Client: My target is a DUF5678 domain-containing protein from Cyanophyceae: MTDSISQEQAQEMLRWLNKNRDTVLDLYKNQYIAYNEKGVIAHGENLQNVLEEANTTNQEFVIYLVPSCRYSIQILPIQV

My starting design is this nanobody: EVQLVESGGGLVQAGGSLRLSCVASGIGADLLQMAWYRQPPGNERDWVATIVEDYTRYADSVKGRFTVSRDNAKNTLYLQMNSLEPEDTATYYCWDAQRDIWGQGTLVTVSS

Predicted starting complex, target first:
Amino acid sequence: MTDSISQEQAQEMLRWLNKNRDTVLDLYKNQYIAYNEKGVIAHGENLQNVLEEANTTNQEFVIYLVPSCRYSIQILPIQV
Amino acid sequence: EVQLVESGGGLVQAGGSLRLSCVASGIGADLLQMAWYRQPPGNERDWVATIVEDYTRYADSVKGRFTVSRDNAKNTLYLQMNSLEPEDTATYYCWDAQRDIWGQGTLVTVSS
Repeated sequence: MTDSISQEQAQEMLRWLNKNRDTVLDLYKNQYIAYNEKGVIAHGENLQNVLEEANTTNQEFVIYLVPSCRYSIQILPIQV
Repeated sequence: EVQLVESGGGLVQAGGSLRLSCVASGIGADLLQMAWYRQPPGNERDWVATIVEDYTRYADSVKGRFTVSRDNAKNTLYLQMNSLEPEDTATYYCWDAQRDIWGQGTLVTVSS
């Protein structure tokens, strides 16, 4: 069952990712993570396994495939 | 280096449809992990949709009206926008989440 997420939650998730980008790159490079504004709730190299684990938590999440080390090329803008 | 170029924006009446394109170029472009965002005039950039492989998610405000898809042969990401409303007026951006790269945007204006 596919649920949508609110704009406020999506913004908080993106903000969390940007704030924690160095840590995420260090811990999870080349892995999928399922995360939300509170943190990473599942991770691994296989997308289906990550989705299955994250879905057991009953939390809203988005998937992000962590790159190997490209975050310094472009930084996401932070709007005020 | 990878570059993203959005196109397909324009003026459309409420209830109408538009299809946006985001063409990726450069060595290593694969469109594996992409998103659409939009920035209404005078506002923050809002998330619209995400695609990672075959996994998709949509913002509440667009679910059921917008569809993201990918054509790997053309290195192009699409956003099909149906049942457009004036509140959908914004500059639409594609984002390569793998490389953290944004396109320059394409303006969509929905009139009453």

How does it sit on the target?

Consultant: None of these binders has been made or tested, so all structures and binding effects are predictions. Numbering runs sequentially along each chain, without an antibody scheme.

The binder's CDR1 rests on the target strand carrying Y64 and L65. In CDR2, V52, E53 and Y55 cover a largely hydrophobic patch of target Y32, L47, L51, F61 and I63, while binder R57 forms a salt bridge with target E60. Framework residues W47 and D60 hold the target's N-terminal region, and CDR3 lies along its C-terminal loop.

Client: For the first step, assess whether Y58R+A59F damages binding.

Consultant: It doesn't; predicted binding improves, and this becomes the working design. Both original CDR2 residues only graze the target. R58 makes no lasting contact, but F59 settles against target I5, A10 and V62, and binder W47 moves from target I5 to L14 and V62. Better hydrophobic burial is a plausible cause, though neither mutation is assessed alone.

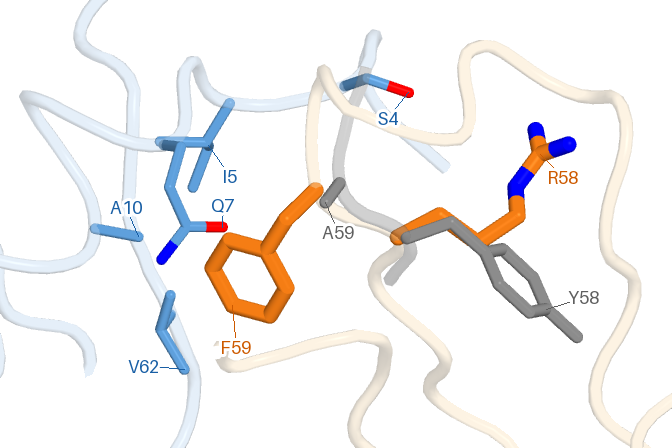
Y58R+A59F near target S4, I5, Q7, A10 and V62, with old side chains gray, new ones orange and target residues blue. Each close-up shows one of several predicted models, with close polar atoms joined by dashes; a bond that most other predictions lack is treated as absent in the text.

Client: Predict the outcome of R58Q+F59G on complex formation.

Consultant: It is predicted to be disfavoured, so the working design stays. Q58 and G59 only skim target S4 and I5, and binder W47 returns to its earlier contacts. Glycine has no side chain to replace the phenyl ring against target I5, A10 and V62, which probably contributes.

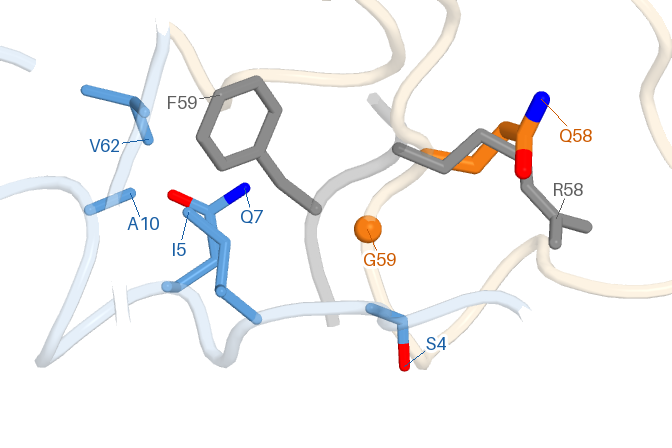
R58Q+F59G near target S4, I5, Q7, A10 and V62.

Client: Is it true, as my colleague thinks, that D100N binds more poorly than the working design?

Consultant: No, predicted binding is comparable, and D100 stays. Either residue at this CDR3 position lies against target Q74, suggesting that the negative charge matters little.

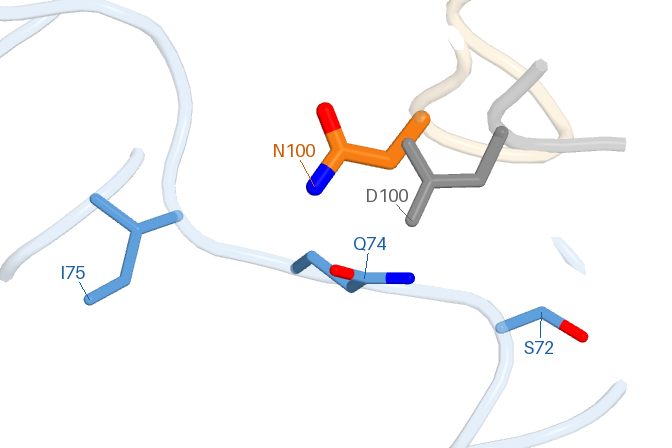
D100N beside target S72, Q74 and I75.

Client: Does D100G damage binding?

Consultant: It doesn't; modelled binding is stable, and the mutation is not adopted. Glycine gives up most of the contact with target Q74, so the aspartate's packing there seems to be worth little.

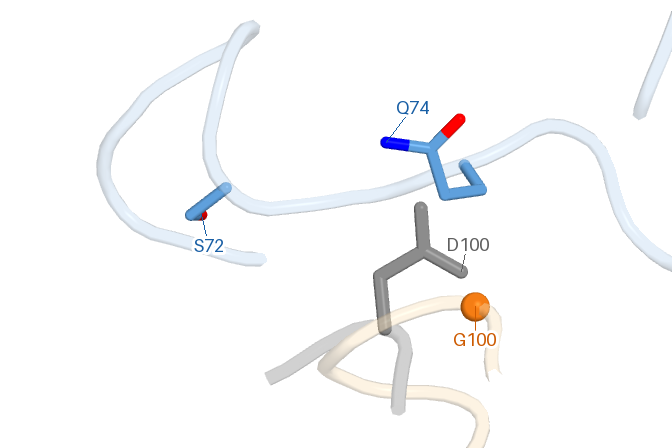
D100G beside target S72 and Q74.

Client: What do you predict for complex formation with Y55W+F59V?

Consultant: It is predicted to be favoured, and both join the working design. Y55 touches target L51 and I63 and hydrogen-bonds to the F61 backbone. W55 loses that bond but spreads its larger ring over target L51, F61, V62 and I63. V59 leaves the phenylalanine's site for target Q7, while binder R58 gains a backbone hydrogen bond with target D3. Both the broader hydrophobic cover and the backbone pairing may help.

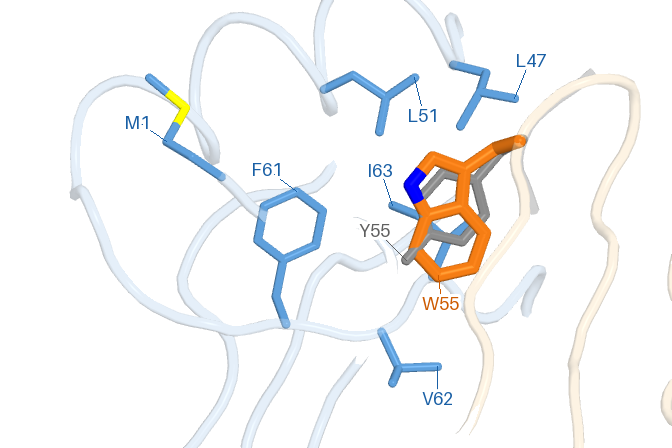
Y55W among target L47, L51, F61, V62 and I63.

Client: My colleague expects Q33W+R57Q to bind more poorly. Do you agree?

Consultant: Yes, predicted binding is weaker, so neither is kept. W33 still lies against target Y64 and L65 but lacks the glutamine's hydrogen bond to the L65 backbone. Q57 trades target T2 and D3 for I5 and the F61 backbone. The pose also shifts, and binder L32 loses target L65, so the cause is hard to isolate.

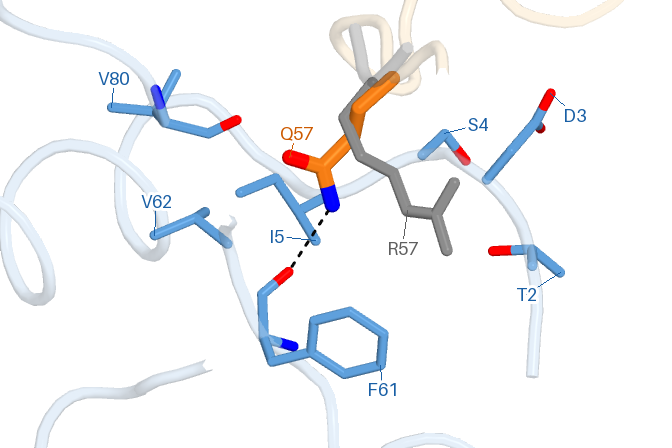
R57Q near target T2, D3, I5 and F61.

Client: Assess whether Q33P+D100S harms binding.

Consultant: It does; predicted binding suffers greatly, and the pair is dropped. P33 touches target L65 but loses Y64 and the backbone hydrogen bond. D100, which in the working design bonds to target S72, becomes a serine that only brushes target I73 and Q74. Given the earlier tolerance at 100, I suspect the proline, which cannot donate a hydrogen bond and constrains the backbone.

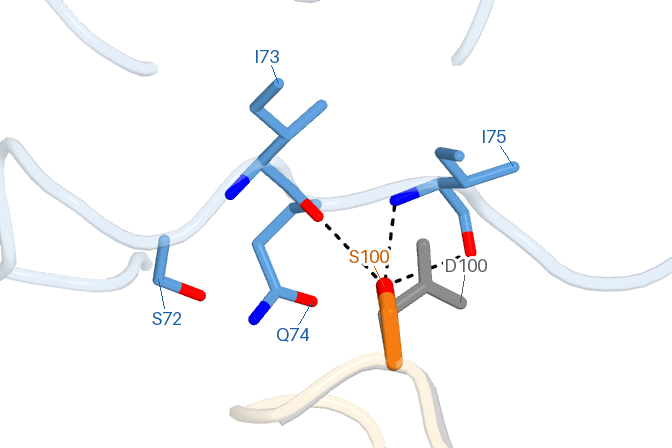
D100S beside target S72, I73, Q74 and I75.

Client: Predict how V52Y+E53D affects complex formation.

Consultant: It is predicted to be strongly disfavoured, and the working design stands. There, V52 nestles against target Y32 and I63, while E53 hydrogen-bonds to target Y32 and touches L47. The variant cannot be placed reliably, so it offers no contacts to interpret. Tyrosine may be too bulky and aspartate too short, but that is conjecture.

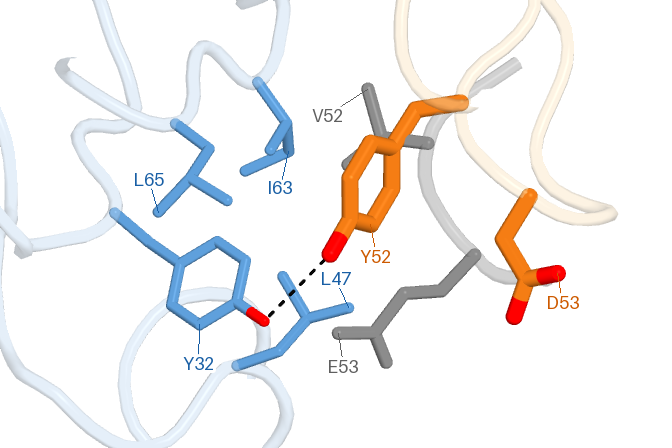
V52Y+E53D with target Y32, L47, I63 and L65.

Client: Is my colleague right that W55Y+R58Y binds more poorly?

Consultant: Yes, according to the prediction, so W55 and R58 stay. Y55 keeps target L51, F61 and I63 but no longer reaches V62. Y58 preserves the backbone pairing with target D3 and I5 but cannot form the arginine's salt bridge with D3. Either loss could matter.

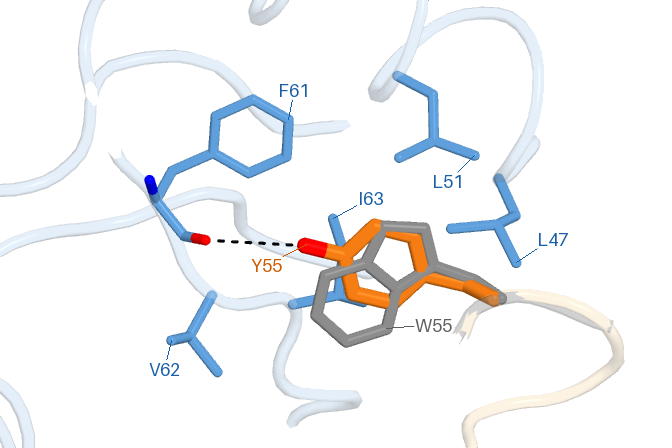
W55Y among target L47, L51, F61, V62 and I63.

Client: Assess whether Q33N+W95G damages binding.

Consultant: It does; predicted binding suffers, and neither is kept. N33 retains the glutamine's contacts with target Y64 and L65, including the backbone bond, and neither residue at 95 touches the target consistently. The pose shifts and CDR3 gains contacts, so the contacts do not explain the decline. W95 may help support the loop's shape.

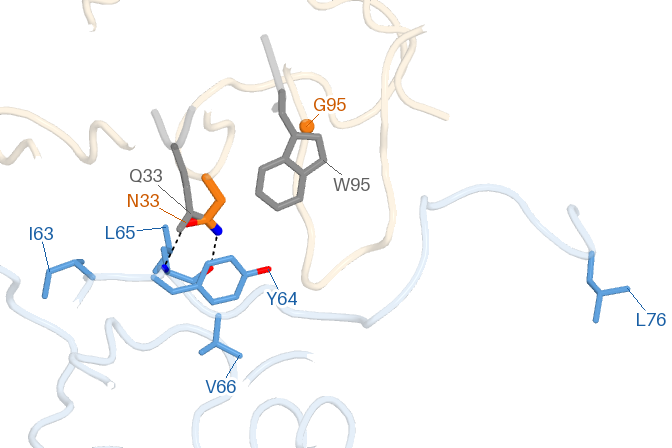
Q33N+W95G near target I63, Y64, L65 and L76.

Client: Predict the outcome of R57K on complex formation.

Consultant: It is predicted to be favoured, and K57 enters the working design. The arginine bonds to the target's T2 backbone and touches D3. Lysine keeps both and adds packing against target S4 and I5, a bond to the F61 backbone and a salt bridge with E60. Binder D60 also gains hydrogen bonds to target S4 and I5. The charge is unchanged, so the smaller head group probably fits this site better.

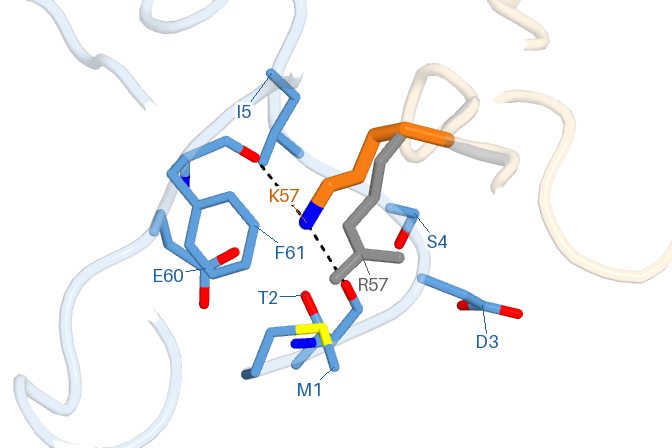
R57K among target T2, D3, S4, I5, E60 and F61.

Client: My colleague thinks V59R+I101T binds more poorly. What is your opinion?

Consultant: The prediction agrees, so both are set aside. R59 touches target Q7 as valine does, and position 101 makes no lasting contact either way. However, binder W47 and D60 lose hydrogen bonds to target Q7 and S4 respectively, so the cost may be indirect.

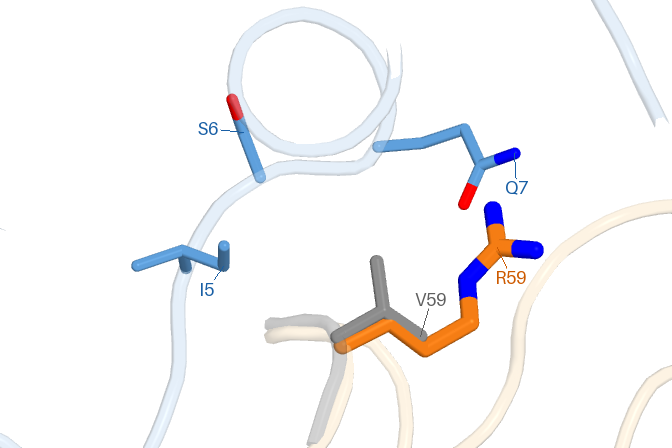
V59R beside target I5, S6 and Q7.

Client: Assess whether A97Q+D100Y damages binding.

Consultant: It doesn't; predicted binding improves, and both join the working design. A97 only grazes target R21 and Y64, and D100 by now has no stable partner. Q97 rests against target Y64, while Y100 hydrogen-bonds to it and lies against target Y71 and Q74. The longer side chains appear to bridge a gap, though their shares cannot be separated.

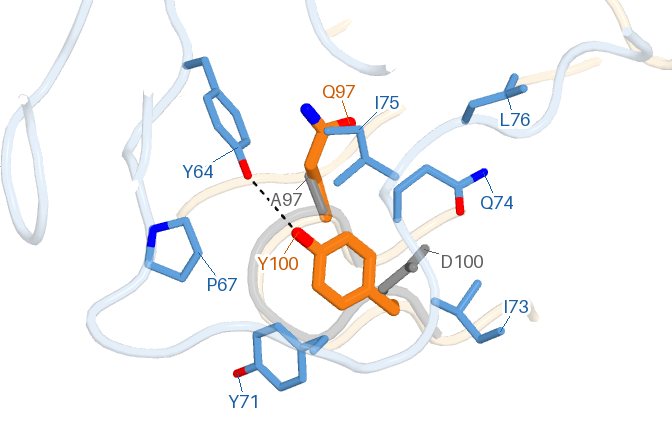
A97Q+D100Y near target Y64, P67, Y71 and Q74.

Client: Predict the outcome of V59W+Y100F on complex formation.

Consultant: It is predicted to be essentially unaffected, so the working design stays. W59 adds target S6 to the Q7 contact, while binder D60 loses bonds to target S4 and I5. Lacking the hydroxyl, F100 gives up target Y64 and moves onto I73, I75 and L76. New packing may offset the lost hydrogen bonds.

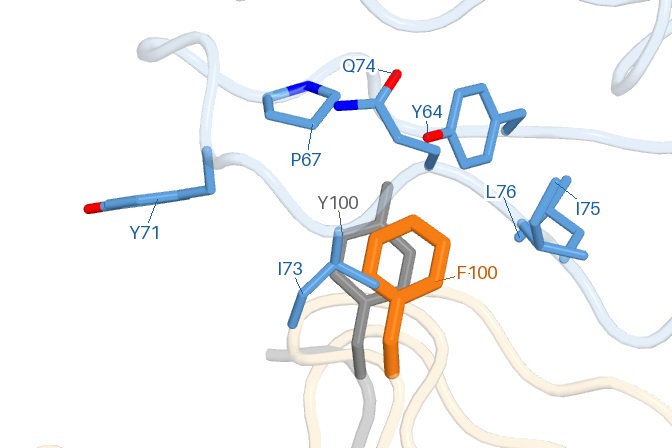
Y100F near target Y64, Y71, I73, I75 and L76.

Client: Does T56Y+K57T bind more poorly, as my colleague suspects?

Consultant: No, modelled binding is comparable, and neither is adopted. Position 56 goes from no regular contact to brushing target T2. T57 bonds to the target's T2 and D3 backbone but loses the E60 salt bridge. Gains elsewhere, including binder W55 against target F61, may compensate.

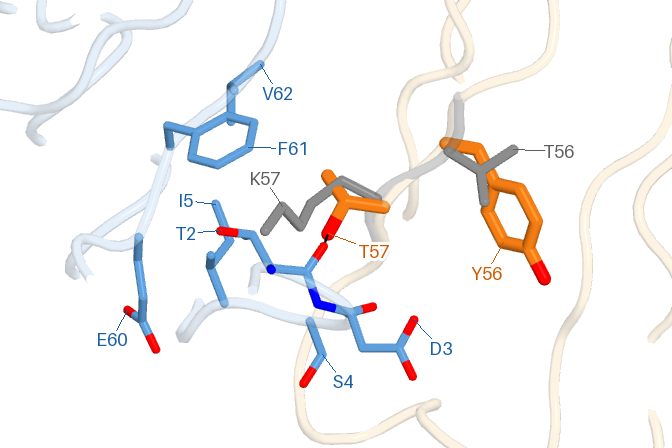
T56Y+K57T near target T2, D3, E60 and F61.

Client: Does K57F+V59I damage binding?

Consultant: It does; predicted binding suffers, and the pair is dropped. I59 touches target Q7 just as valine does. F57 lies against target D3, S4, I5 and V62 but makes none of the lysine's polar bonds, which is the likelier cost.

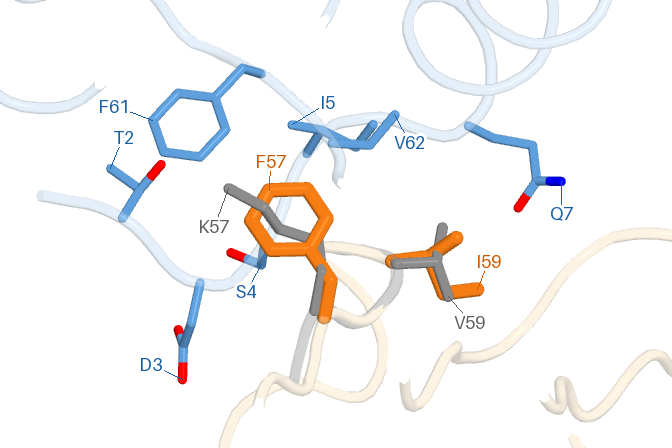
K57F+V59I near target D3, S4, I5, Q7 and V62.

Client: Which design comes out best overall?

Consultant: It carries Y55W+R57K+Y58R+A59V+A97Q+D100Y, has a confidently modelled interface and is predicted to bind far better than the start: EVQLVESGGGLVQAGGSLRLSCVASGIGADLLQMAWYRQPPGNERDWVATIVEDWTKRVDSVKGRFTVSRDNAKNTLYLQMNSLEPEDTATYYCWDQQRYIWGQGTLVTVSS

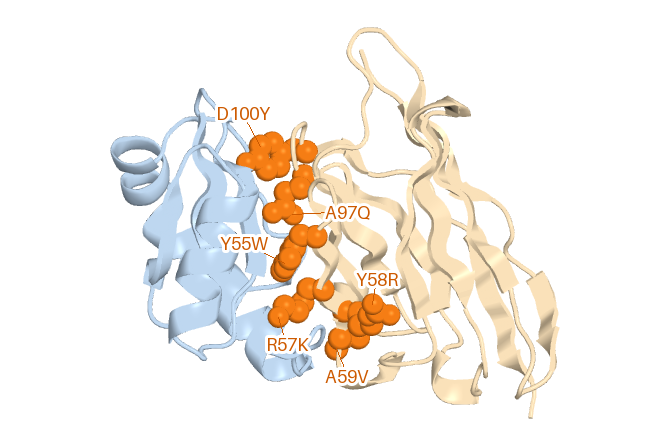
The final complex, with the target pale blue, the binder pale orange and side chains that differ from the start as orange spheres.

Client: What does this target want from a binder?

Consultant: The predictions favour a broad aromatic, tryptophan, at binder 55 over target L51, V62 and I63. Along the target's N-terminus they favour a polar network from binder K57, R58 and D60, with salt bridges to target E60 and D3, although threonine at 57 is tolerated alongside Y56. Valine suffices at 59. Around target Y64 and L65, they favour binder Q33 bonding to the backbone, with Q97 and an aromatic at 100.

They argue for keeping the compact V52 and the hydrogen-bonding E53 beside target Y32. They also caution against proline or tryptophan at 33, phenylalanine at 57, glycine or arginine at 59 and glycine at 95, though each of these warnings comes from paired mutations.